# Tuning a nanobody against a HEAT repeat protein

Our starting design is a nanobody modelled against the helices of a HEAT repeat domain-containing protein from Cyanophyceae.

Target: MSLGNLGDVRAKELLLQALESEETVMQQAAIAAIGEIRAVDAIDEILRFANSEDWLVRQRLAQALGNFNTEKSISALKFLAKDAQPQVREAALFSLNLIEQDN

Starting nanobody: QVQLQESGGGLVQPGGSLRLSCAASGSISNFDSLGWYRQDPGKGRELVALIVDEDVAFYAGSVKGRFTISRDNAKNTVYLEMSSLKPEDTAVYYCNAGRLITRTRGIDFWGQGTQVTVSS

Numbering runs sequentially along each chain rather than following an antibody scheme. The nanobody's framework L47 and CDR2 residues L50, V52, V56 and F58 cover target S75, A76, K78, F79 and K82. Its D53 and D108 form salt bridges with target K78 and K82, respectively. All structures and binding effects here are computed and would need experimental confirmation.

Each design mutates the nanobody's parent sequence, the best so far.

## 1. Y59N

Q: Y59, in CDR2, grazes target N51. Does Y59N compromise predicted binding?

A: Yes, it does. No reliable pose emerges, and so faint an original contact does not explain why.

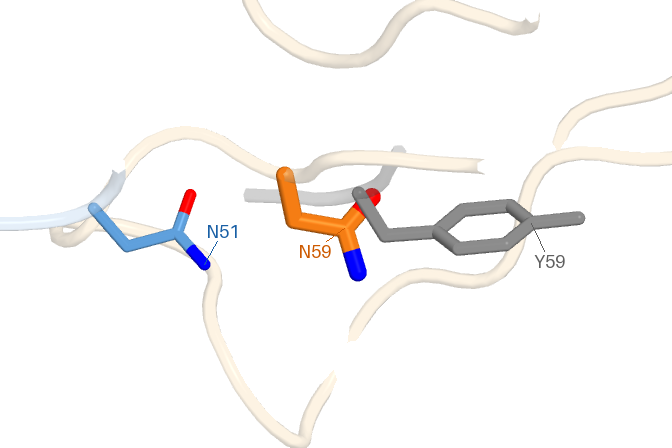
Y59N beside N51, with the old side chain gray, the new one orange and target residues blue. Dashes in these pictures mark polar contacts in a single prediction; the text goes by what most predictions agree on, which may be fewer bonds.

## 2. D53L

Q: D53, in CDR2, lies against target K78 and pairs with its charge. What does D53L do to predicted binding?

A: It impairs it severely, leaving the pose uncertain. Leucine cannot form the salt bridge, which is the likely cost.

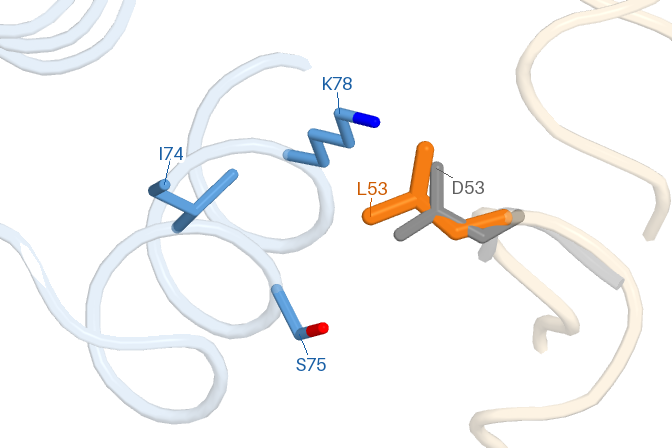
D53L overlaid on the parent pose, near target I74, S75 and K78.

## 3. L50W

Q: L50, in CDR2, rests on target F79 and K82. Can L50W be expected to benefit binding?

A: No, it is highly detrimental in the model, which finds no dependable pose. Tryptophan is probably too bulky here.

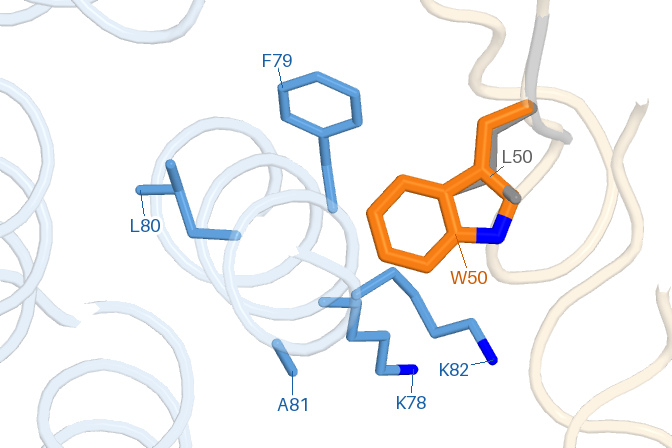
L50W overlaid on the parent pose, near target K78, F79 and K82.

## 4. G98V

Q: G98, in CDR3, just brushes target K82. Does G98V compromise predicted binding?

A: Yes, and the placement becomes uncertain. Valine branches next to the backbone and may constrain the loop, though the contacts cannot confirm this.

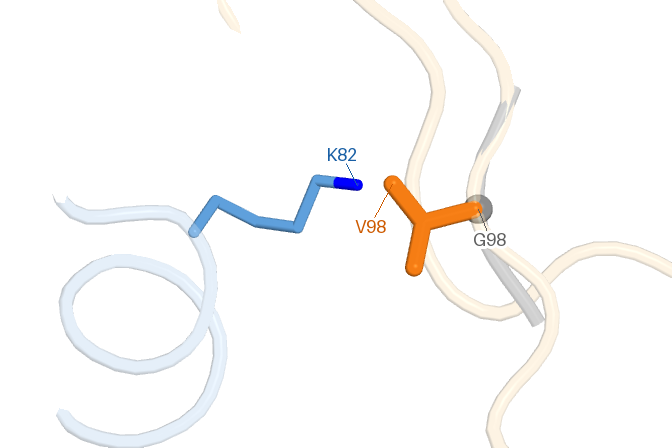
G98V overlaid on the parent pose, beside target K82.

## 5. V52I

Q: V52, in CDR2, sits against target S75 and K78. How does V52I affect modelled binding?

A: It impairs it, and no convincing pose results. Even one extra carbon may crowd this spot.

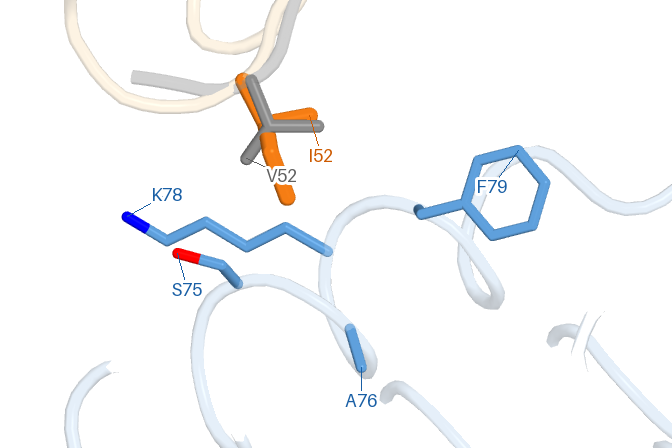
V52I overlaid on the parent pose, near target S75, K78 and F79.

## 6. D53Y

Q: Return to D53 and its salt bridge with target K78. Is D53Y predicted to be beneficial?

A: No, it is strongly detrimental, with no trustworthy pose. Two different uncharged replacements now suggest that the negative charge matters.

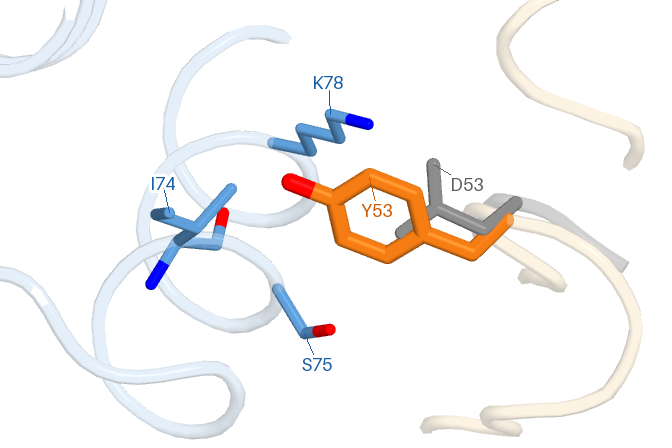
D53Y overlaid on the parent pose, near target I74, S75 and K78.

## 7. R103F

Q: R103, in CDR3, leans on target N97. Does R103F compromise predicted binding?

A: No, it is an improvement. F103 contacts target L96, N97 and E100, so its ring probably covers this helix better than flexible arginine does. R103F joins the parent sequence.

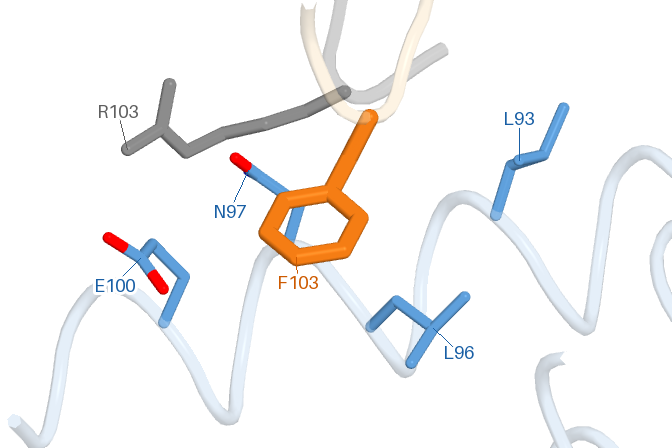
R103F among target L93, L96, N97 and E100.

## 8. L100W

Q: L100, in CDR3, skims target L93 and L96. What does L100W do to computed binding?

A: It impairs it, and the pose is in doubt. Although those neighbours are hydrophobic, there may be too little room for tryptophan.

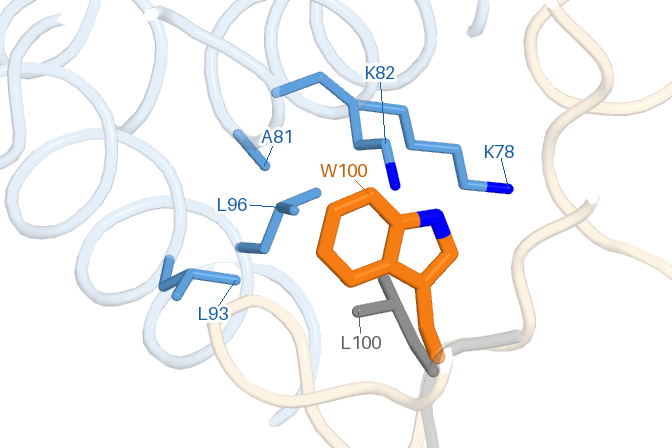
L100W overlaid on the parent pose, near target K78, L93 and L96.

## 9. V52T

Q: V52 still lies against target S75 and K78. Can V52T be regarded as beneficial for predicted binding?

A: Yes, greatly. T52 keeps both contacts and hydrogen-bonds to S75, probably because threonine offers a hydroxyl at about valine's size.

Nearby nanobody residues adjust too. D32 meets K78, and E54 gains a hydrogen bond to S75 and a salt bridge with K78. D53 loses its hydrogen bond to S75 and its packing against K78. V52T is carried forward.

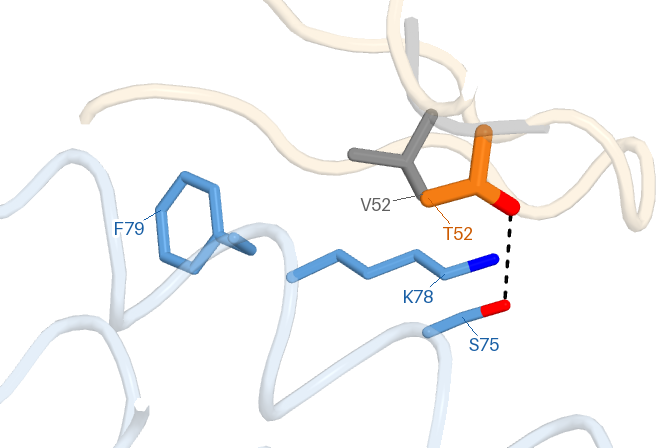
V52T beside target S75, K78 and F79.

## 10. L50G

Q: Consider L50 again, against target F79 and K82. Does L50G compromise modelled binding?

A: Yes, severely, and no credible pose is found. Glycine likely leaves a cavity over F79. Together with L50W, this suggests a need for a medium-sized hydrophobic side chain.

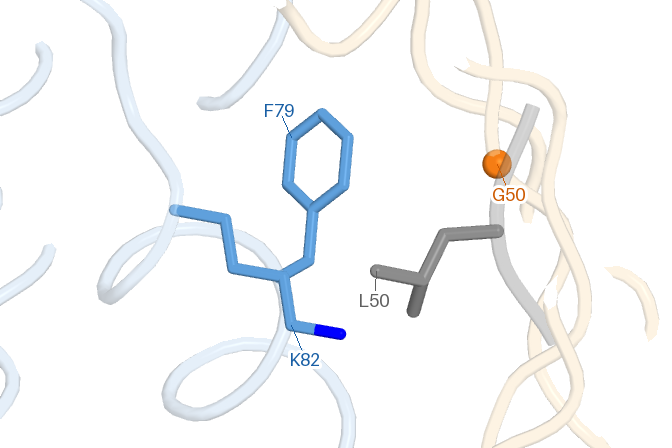
L50G near target F79 and K82.

## 11. E54Y

Q: E54, in CDR2, contacts target E71, hydrogen-bonds to S75 and forms a salt bridge with K78. What does E54Y do to predicted binding?

A: It enhances it. Y54 gives up both polar bonds and lies against E71 and I74. Covering hydrophobic I74 and removing a negative charge beside E71 plausibly outweigh the loss. E54Y enters the parent sequence.

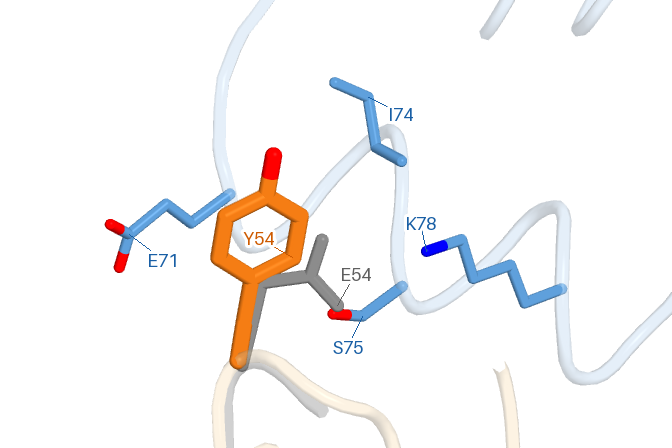
E54Y among target E71, I74, S75 and K78.

## 12. L100I

Q: L100 lightly touches target K78, L93 and L96. Is L100I expected to benefit binding?

A: No, it is essentially inconsequential in the model. Isoleucine makes the same faint contacts, as its similar size would suggest. The parent keeps L100.

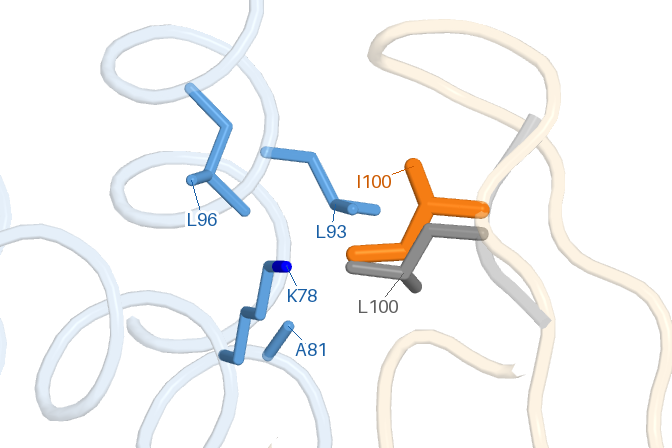
L100I near target K78, L93 and L96.

## 13. D108N

Q: D108, in CDR3, forms a salt bridge with target K82. Does D108N compromise predicted binding?

A: Yes, badly. N108 still hydrogen-bonds to K82 and has nearly the same shape, so the missing charge is the likely cause.

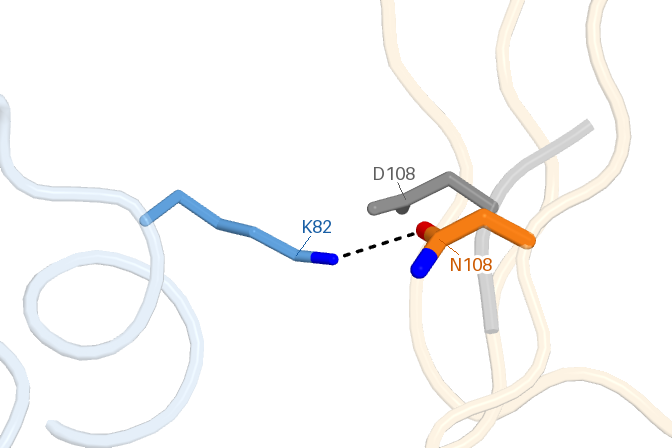
D108N beside target K82.

## 14. G98F

Q: G98 makes only glancing contact with target K82. How does G98F affect computed binding?

A: It leaves it about unchanged, so G98 stays. F98 settles against K82 with no evident gain. Bulk alone therefore seems unlikely to explain G98V, although that mutation had a different parent.

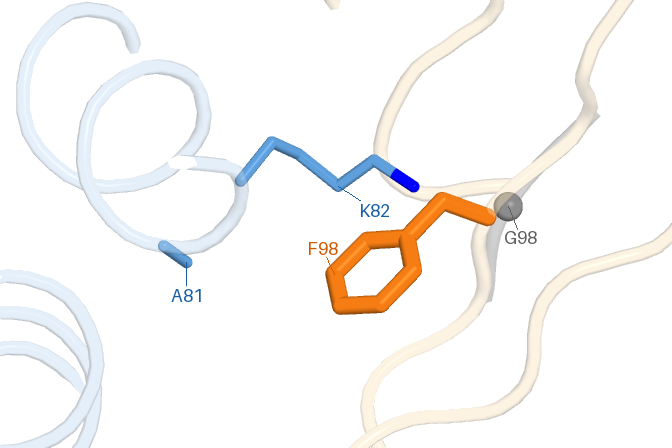
G98F near target A81 and K82.

## 15. T104R

Q: T104, in CDR3, grazes target L93. Can T104R be considered beneficial for predicted binding?

A: No, it makes little difference. R104 also just grazes L93, suggesting a peripheral position. The parent keeps T104.

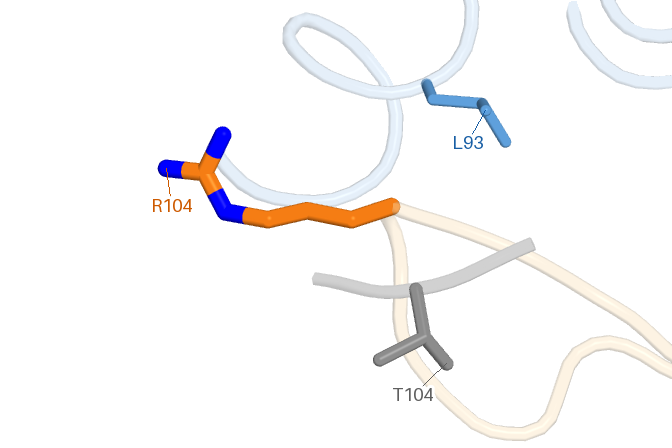
T104R near target L93.

## 16. Y59H

Q: In the current parent, Y59 makes a backbone hydrogen bond to target N51. Does Y59H compromise modelled binding?

A: No, it roughly matches the parent, which keeps Y59. The backbone bond persists. Histidine may preserve a useful ring that asparagine lacks, but the two designs have different parents.

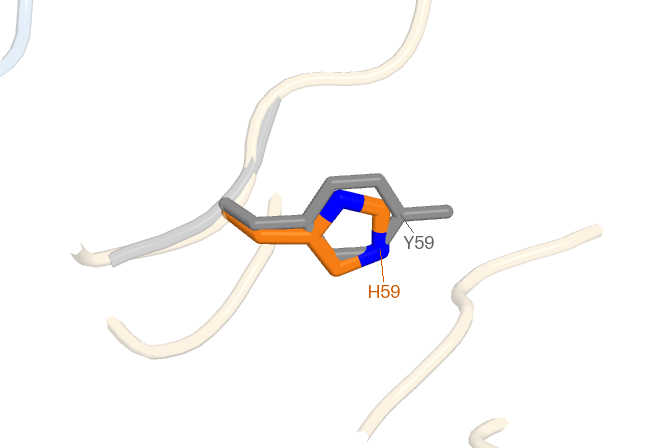
Y59H, with no target residue close enough to be drawn.

## 17. V56R

Q: V56, in CDR2, rests against target S75. What does V56R do to predicted binding?

A: It impairs it sharply, leaving no reliable pose. Long, charged arginine may fit poorly in valine's place, particularly with target K72 nearby.

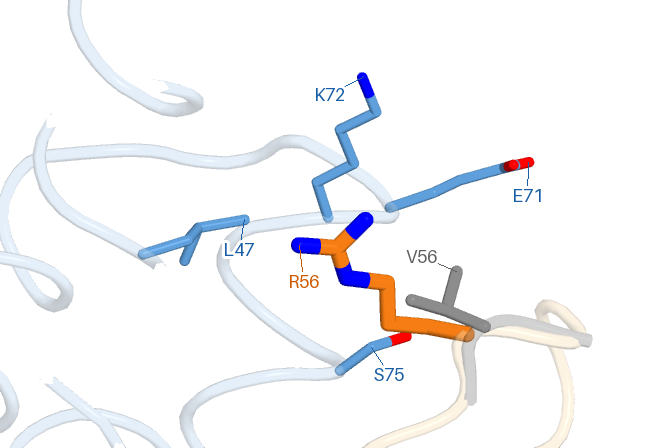
V56R overlaid on the parent pose, near target L47, E71, K72 and S75.

## What this target wants

The best design combines R103F, V52T and E54Y. It is predicted to bind far better than the start, with a confidently modelled interface.

Final nanobody: QVQLQESGGGLVQPGGSLRLSCAASGSISNFDSLGWYRQDPGKGRELVALITDYDVAFYAGSVKGRFTISRDNAKNTVYLEMSSLKPEDTAVYYCNAGRLITFTRGIDFWGQGTQVTVSS

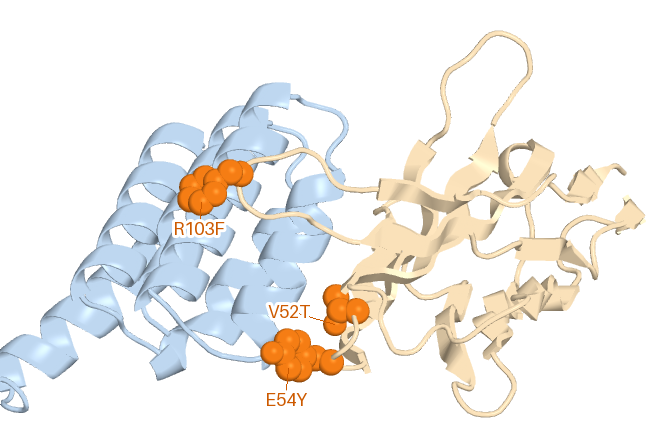
The final complex, with the target pale blue, the nanobody pale orange and side chains that differ from the start as orange spheres.

The predictions favor hydrophobic cover for target F79, supplied by nanobody L47, L50 and F58, though only L50 is varied here. They also favor acidic partners for two target lysines: nanobody D53, joined by D32, at K78, and D108 at K82.

Beside target S75, the models prefer compact side chains, with hydrogen-bonding threonine at nanobody position 52 and valine at 56. Aromatic rings suit the edges, with nanobody Y54 against target E71 and I74, and F103 against N97, its one remaining close contact in the final model.

The predictions argue against neutralizing nanobody D53 or D108, greatly resizing L50, lengthening the side chains at 52 or 56, and introducing W100, V98 or N59. Other substitutions at 59, 98, 100 and 104 are tolerated without gain. Nanobody R105 remains close to target R89, a like-charge pairing whose cost is untested.